# Side-chain swaps in a nanobody against a clostridial ferredoxin-type protein

The target was a 2Fe-2S ferredoxin-type domain-containing protein from Clostridia, possibly just one domain of it: MKMSFIPGTDVVVQENQTVLQAALDNGMHIQHTCNGQGSCGTCKVRILGDENQRVSQSEKQLLSEHDIKMGYRLACQVQCNDNMEVHPQH

The starting nanobody, numbered sequentially along its chain, was: QVQLVETGGGLVQPGGSLKLSCAASGSVSDIDVYGWYRQAPGKQRELVATMLDDYPDYSEDSVKGRFTISRDNAKNTVYLQMNSLKPEDTAVYYCNARRVDEYITEYWGQGTQVTVSS

Structure prediction before any mutation:
Amino acid sequence: MKMSFIPGTDVVVQENQTVLQAALDNGMHIQHTCNGQGSCGTCKVRILGDENQRVSQSEKQLLSEHDIKMGYRLACQVQCNDNMEVHPQH
Amino acid sequence: QVQLVETGGGLVQPGGSLKLSCAASGSVSDIDVYGWYRQAPGKQRELVATMLDDYPDYSEDSVKGRFTISRDNAKNTVYLQMNSLKPEDTAVYYCNARRVDEYITEYWGQGTQVTVSS
């Protein structure tokens, strides 16, 4: 399973990893003030390829509906999918 | 199920214009966001412009003032009007559609080549 960081590189990931865990394991910087607990919103990234995943309660509380429609997610709340792309924020 | 088909690419001289079309078919009534992306040779794919609920929402800084996203709801078609084209705009342009319901749904077109060269 492969995930891409934009800008960055492609990395091998497992579907049981969160996007945050995969980034940290591969030396990519994503803020994680609450250490992945889903209470702070600092791990916000824009994601392509998050299909078939639900939006978590933490994301509904910490992100606007507009953000979620645009592909912004909390990296600690999203599991890795094959060919997922993690992009800079707007 | 949604299908996206891009058309309108081609070869054009610097300073020229092209209008890309993304025809959407299938279960299109609940699409929340349409987007145009591009990927140049040897580069990662980048976002060009988005449309949220019939309104332009985002344009990449390098294309602002030159590219305009629009929609014809009757034809279920999203457009990218590209003016003052530069060699740096050479890429495959992809249409993307996203629906946010209980589950995230995302669709991609096959892409259309745009080449800007003398």

All structures and binding effects here were computed rather than measured, and they may be mistaken.

1. The first design made three swaps in CDR3: R98K, E102D and Y103F. Arg98 had formed a salt bridge with target Asp50 and hydrogen-bonded to the backbone of Ile68 and Lys69, while Glu102 and Tyr103 held target Arg54. Set against the starting reference, this was a weaker predicted binder. Asp102 found target Lys60, but Phe103 lost the hydrogen bond to Arg54 and Lys98 only grazed the surface. Positive charge alone probably could not replace arginine's branched hydrogen-bonding group.

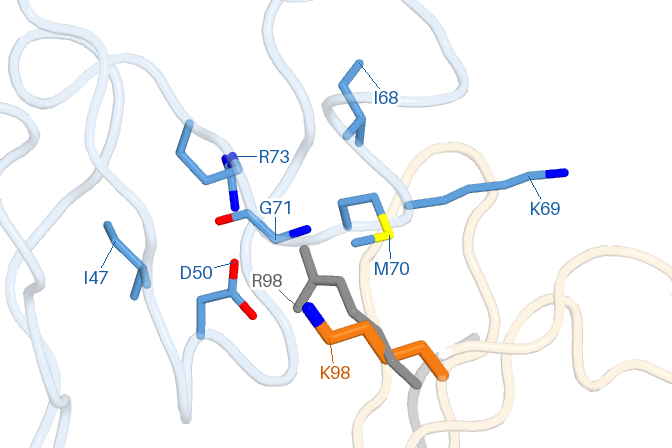
R98K near target Asp50, Ile68 and Lys69, with the old side chain gray, the new one orange and target residues blue. The close-ups each come from a single predicted structure, whose polar contacts are dashed; some don't hold up in repeat predictions, and the text doesn't count them.

2. L52F and Y58E changed CDR2, where Leu52 lay against target His66 and Lys69 and Tyr58 had no lasting contact. Predicted affinity rose, and this design became the reference. Phe52 additionally reached target Met70, while Glu58 paired with Arg46, hydrogen-bonded to Tyr72 and touched Met70. Better nonpolar coverage and the new charge pair could both have contributed.

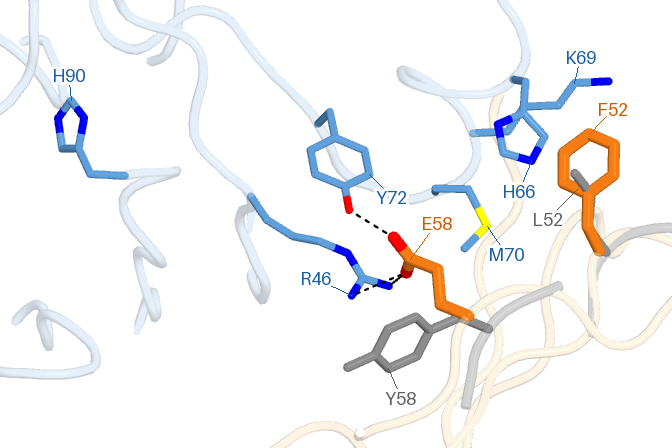
L52F and Y58E with target Arg46, His66, Lys69, Met70 and Tyr72.

3. Next came T50S, F52Y and E106R. Thr50 and Phe52 both touched target Met70; Glu106, in CDR3, hydrogen-bonded to the backbone of target Gly49, close to the acidic Asp50 and Glu51. The swaps badly hurt predicted binding. No reliable pose emerged, so the cause was unclear, but placing arginine near those acids had not rescued the combination.

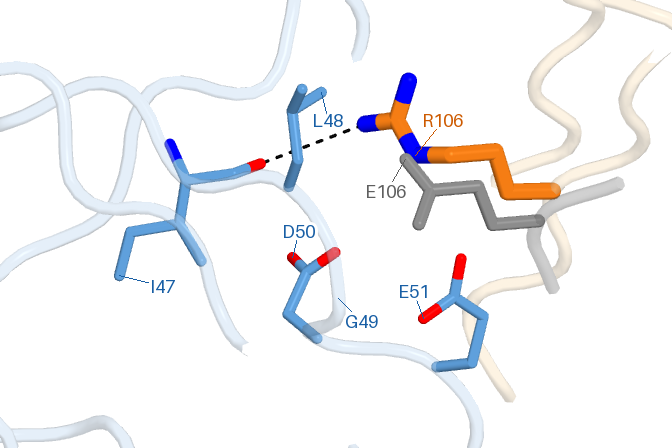
E106R with target Leu48, Gly49, Asp50 and Glu51.

4. T50A, D57L and R98I replaced polar groups with hydrocarbon. Thr50 and Asp57 had bordered target Met70, Asp57 hydrogen-bonded to His66, and Arg98 paired with Asp50. The modelled interaction was severely undermined. The binder could not be placed with confidence, plausibly because the new side chains could not supply those polar bonds.

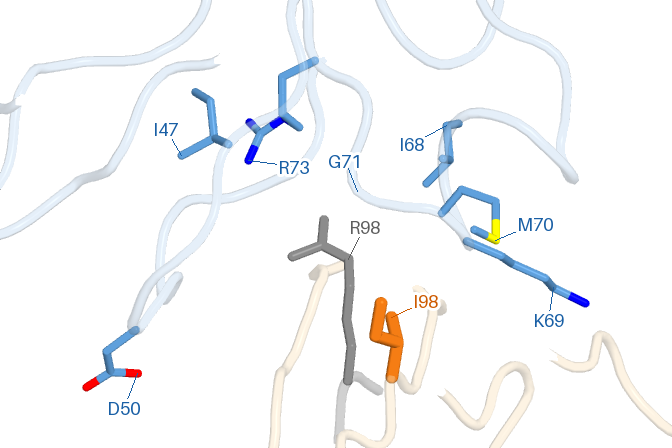
R98I with target Asp50, Ile68, Lys69 and Arg73.

5. R98Y and V100Q altered two CDR3 residues that met target Ile68 and Lys69, Arg98 through backbone hydrogen bonds and Val100 through nonpolar contact. The variant was predicted to bind far more weakly than the reference. Its pose was uncertain, though tyrosine's lack of charge and glutamine's polarity were both possible liabilities.

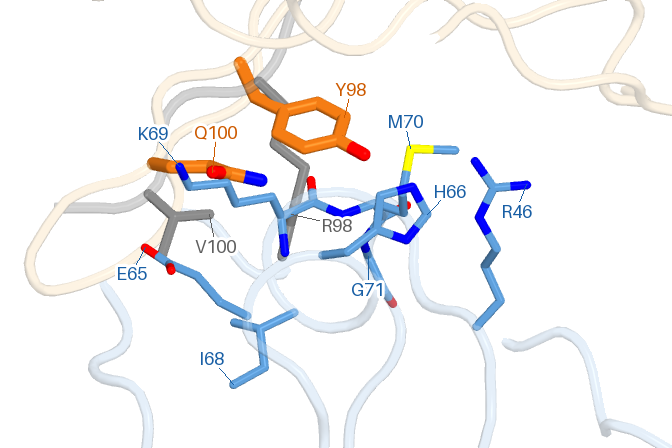
R98Y and V100Q, overlaid on the reference pose, with target Ile68, Lys69 and Met70.

6. R98G and I104A trimmed CDR3. Arg98 had linked target Asp50 to the Ile68–Lys69 backbone; Ile104 nestled against target Asp50, Glu51, Val55 and Arg73, its backbone bonding to Asn52 and Gln53. Predicted affinity fell sharply. No dependable complex was obtained. Removing so much side chain may have left the loop poorly supported.

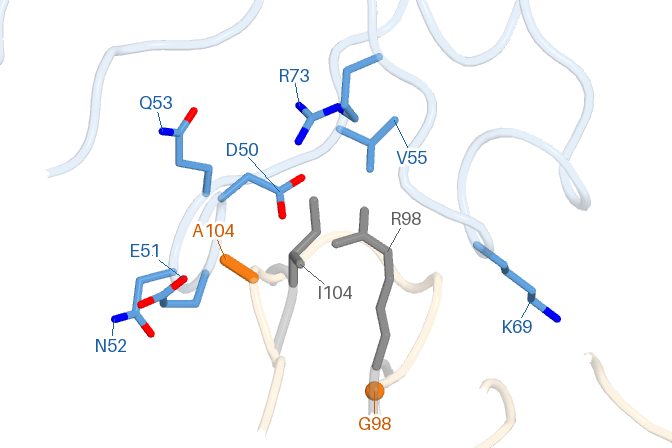
I104A and R98G, overlaid on the reference pose, with target Asp50, Asn52, Val55 and Lys69.

7. V33I in CDR1 and T50K in CDR2 enlarged two residues touching target Met70, with Val33 also meeting Lys69. They proved very harmful to predicted binding. Ile33 kept its partners and Lys50 added a hydrogen bond to the Met70 backbone, but binder Tyr37 lost its bond to target Arg46, and Asp32 and Val100 lost some packing. The extra bulk may have displaced these neighbours.

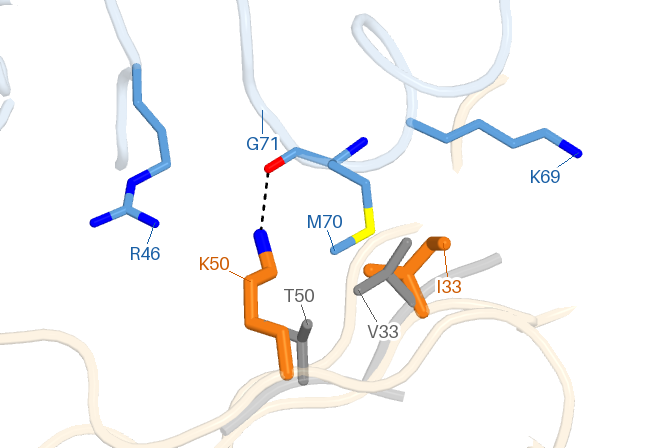
V33I and T50K with target Arg46, Lys69 and Met70.

8. E102R and I104L changed the CDR3 stretch where Glu102 paired with target Arg54 and Ile104 lay along the Asp50–Val55 loop. The computed interaction was greatly weakened. With no trustworthy pose, repulsion between Arg102 and target Arg54 and a poor fit of leucine's different branching both remained conjectures.

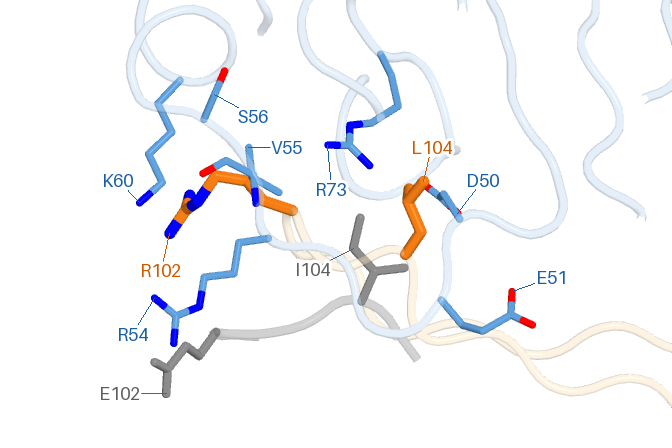
I104L and E102R, overlaid on the reference pose, with target Asp50, Arg54, Val55 and Lys60.

9. R98N and V100M returned to the pair facing target Ile68 and Lys69. Against the reference, this was a much weaker predicted binder. Met100 kept valine's contacts and Asn98 still bonded to the Lys69 backbone, but the salt bridge to target Asp50 vanished, and Ile104 lost contact with Asp50 and Glu51. Asparagine, short and neutral, apparently did only part of arginine's job.

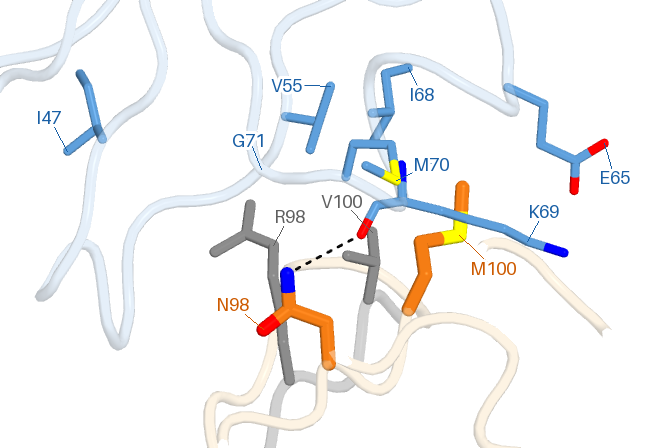
R98N and V100M with target Ile68, Lys69 and Met70.

10. D57G and E106R replaced two acids, which had hydrogen-bonded to target His66 and the Gly49 backbone respectively. A large loss of predicted affinity followed, and the binder's position was unresolved. E106R had now appeared in two poor designs, casting suspicion on it, although glycine also removed the side chain that held His66.

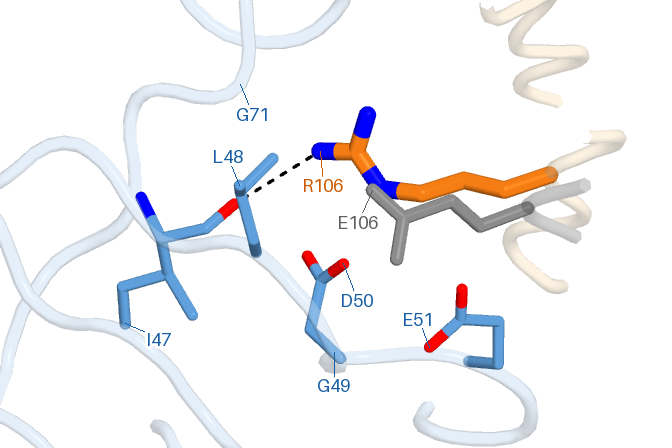
E106R with target Gly49, Asp50 and Glu51.

11. D32E lengthened the CDR1 acid paired with target Lys69, and Y103I replaced a ring that rested on target Asn52 and Arg54 and hydrogen-bonded to the latter. Together they helped predicted binding, giving a new reference. Glu32 kept the salt bridge, and Ile103 kept the packing without the hydrogen bond. The contacts did not explain the gain, but that bond seemed dispensable.

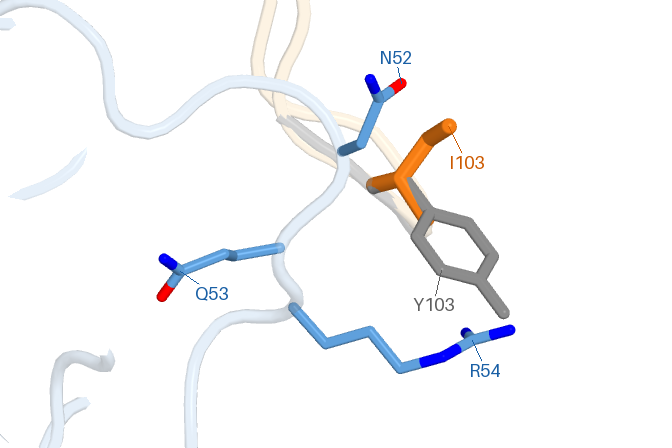
Y103I with target Asn52, Gln53 and Arg54.

12. R99S and E102S shortened two CDR3 residues. Arg99 had no persistent partner, and Glu102 only brushed target Arg54 in this reference. The predicted interaction was essentially undisturbed, and the reference was kept. Ser99 stayed out of contact, while the Ser102 backbone hydrogen-bonded to Arg54, suggesting that neither original side chain was essential.

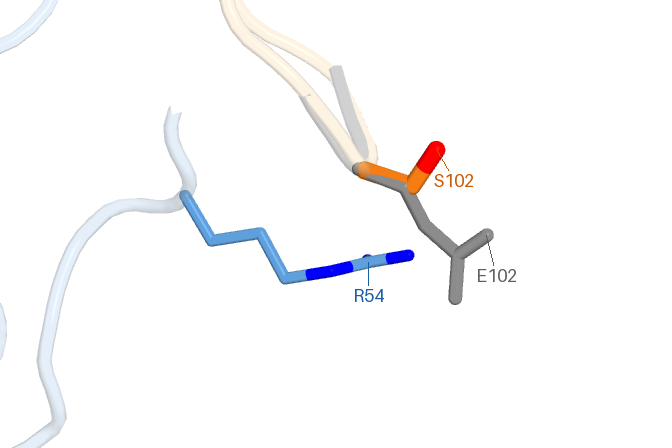
E102S beside target Arg54.

13. E32D restored the shorter acid opposite target Lys69, alongside R99S and T105R in CDR3. Arg99 had been free of the target, and Thr105 only skimmed target Glu51. The variant was a stronger predicted binder and became the reference. Asp32 retained the salt bridge, Arg105 lightly touched target Asn52, and Glu58 regained contact with Met70. These small shifts offered no clear explanation, though attraction between Arg105 and the nearby target acids was conceivable.

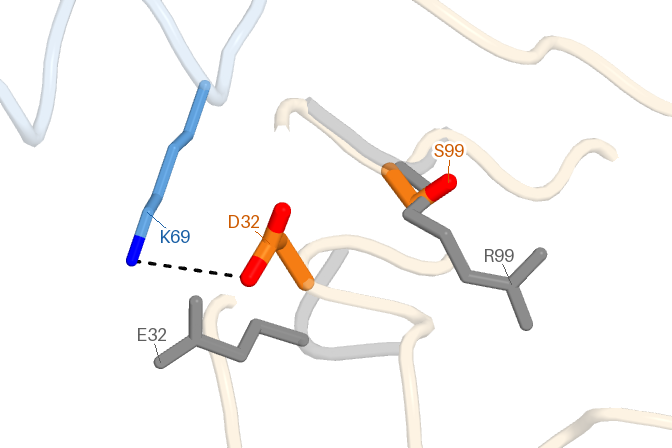
E32D and R99S, with target Lys69.

14. F52W enlarged the ring lying on target His66, Lys69 and Met70, while R105N replaced the arginine skimming target Asn52. Predicted affinity dropped. Trp52 touched the same residues as phenylalanine, Asn105 had no lasting contact, and Val100 lost target Ile68. Either crowding by the larger ring or the missing positive charge could have been responsible.

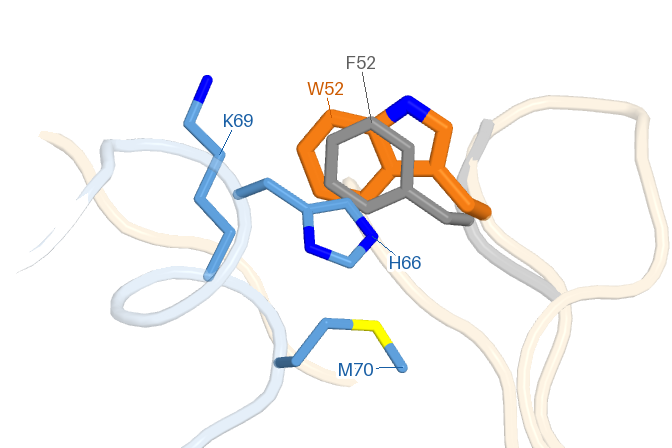
F52W with target His66, Lys69 and Met70.

15. D57L and R98P removed the side chains bonded to target His66 and Asp50 respectively. This did major damage to predicted binding, leaving no credible pose. Beyond the loss of polar groups, proline restricts the backbone and may have distorted CDR3.

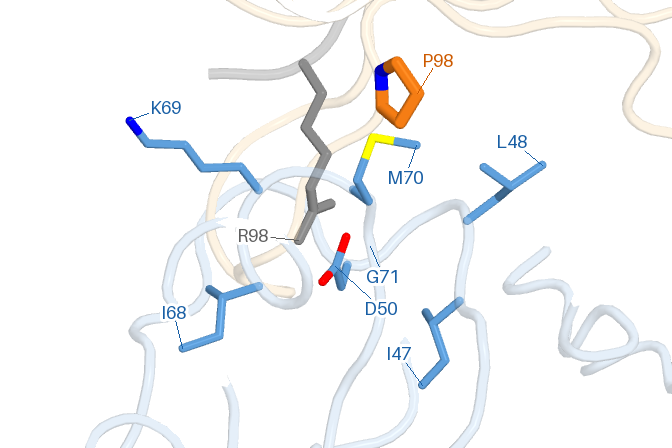
R98P, overlaid on the reference pose, with target Asp50, Ile68 and Lys69.

16. D32S, D57E and V100A touched all three binding loops. Asp32 had paired with target Lys69, Asp57 bonded to His66, and Val100 leaned on Ile68 and Lys69. The modelled interaction was undermined. Glu57 and Ala100 kept their predecessors' partners, but Ser32 lost the salt bridge and Thr50 slipped off target Met70. The missing charge pair was a likely contributor.

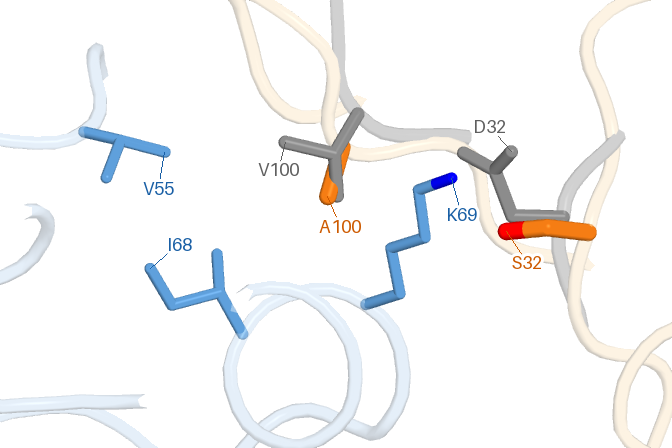
V100A and D32S with target Val55, Ile68 and Lys69.

17. E58W and R98L put hydrophobic residues in place of Glu58, which held target Arg46 and Tyr72, and Arg98, the partner of target Asp50. The design was expected to bind far more weakly than the reference. Trp58 rested on target His90 instead, and Leu98 made only glancing contacts. Nonpolar bulk seemed a poor exchange for the lost salt bridges.

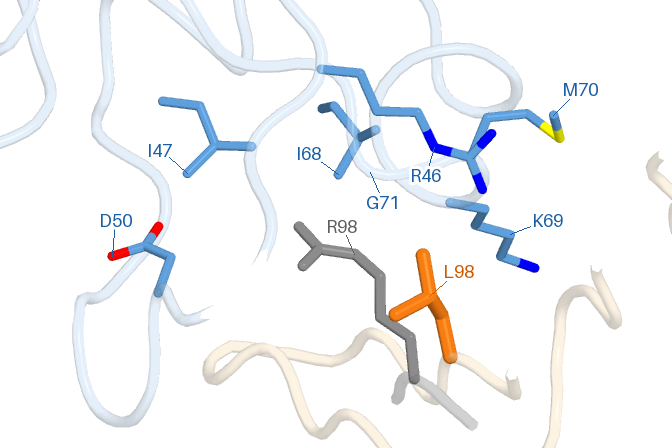
R98L with target Arg46, Asp50, Lys69 and Met70.

18. F52I and R98V introduced branched aliphatic residues where Phe52 covered target His66, Lys69 and Met70 and Arg98 reached target Asp50. Predicted affinity fell steeply. Ile52 lost Lys69, Val98 made no stable contact, and Glu58 lost its bond to target Tyr72. A new salt bridge from binder Asp53 to target Lys69 apparently could not compensate.

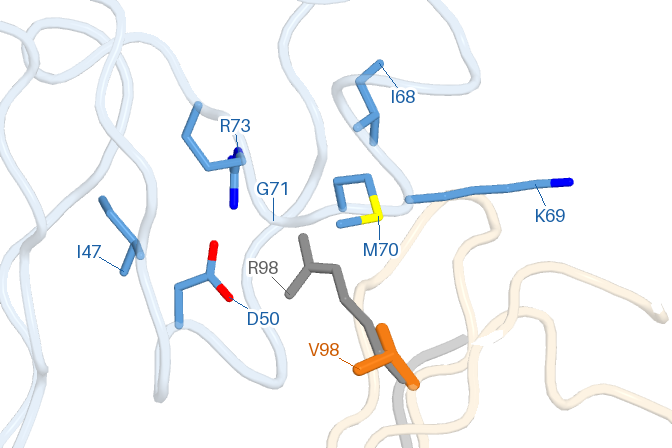
R98V with target Asp50, Ile68, Lys69 and Arg73.

19. F52R, R98L and E106I replaced the ring on target Met70, the partner of target Asp50 and the acid bonded to the Gly49 backbone. The combination greatly hurt predicted binding. No convincing pose was found; Arg52 would have brought positive charge near target Lys69, while the other swaps removed polar bonds.

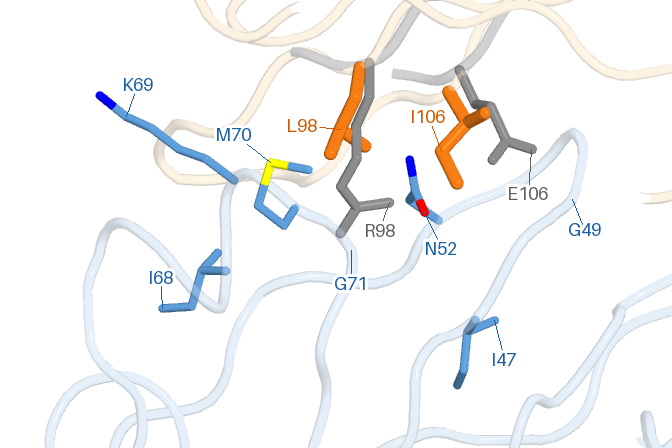
R98L and E106I, overlaid or modelled with target Gly49, Asn52, Ile68 and Lys69.

Design 13 was the best overall, carrying L52F, Y58E, R99S, Y103I and T105R. It had a confidently modelled interface and was predicted to bind far better than the starting nanobody. Its sequence was: QVQLVETGGGLVQPGGSLKLSCAASGSVSDIDVYGWYRQAPGKQRELVATMFDDYPDESEDSVKGRFTISRDNAKNTVYLQMNSLKPEDTAVYYCNARSVDEIIREYWGQGTQVTVSS

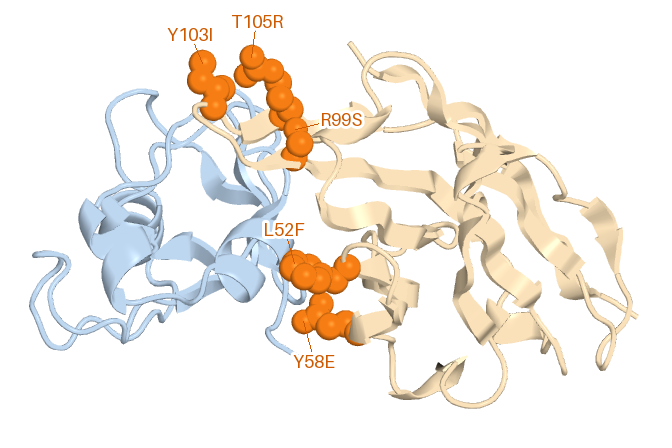
The final complex, with the target pale blue, the binder pale orange and the side chains that differ from the start as orange spheres.

The predictions favored arginine at binder position 98, linking target Asp50 to the Ile68–Lys69 backbone. Every design that replaced it fared worse, even with lysine, although it was never swapped alone. Around target His66, Lys69 and Met70, they favored phenylalanine at 52, compact Val33, Thr50 and Val100, and acids at 32 and 57. Glu58 complemented target Arg46 and Tyr72.

Along the target's Gly49–Val55 loop, the predictions favored isoleucine at 103 and 104, with Glu106 retained despite its acidic neighbours. Positions 99 and 102 tolerated serine, and Arg105 belonged to the best design without a clear role. Framework residues Tyr37, Gln44, Arg45 and Trp108 contacted target Arg46, the Phe5–Gly8 stretch, Glu85 and Leu48 respectively, but were never varied.

With the caution that every swap had companions, the predictions argued against enlarging positions 33 and 50 together, going beyond phenylalanine's size at 52, putting arginine at 102 or 106, and trading the charged residues at 57, 58 or 98 for hydrophobic ones.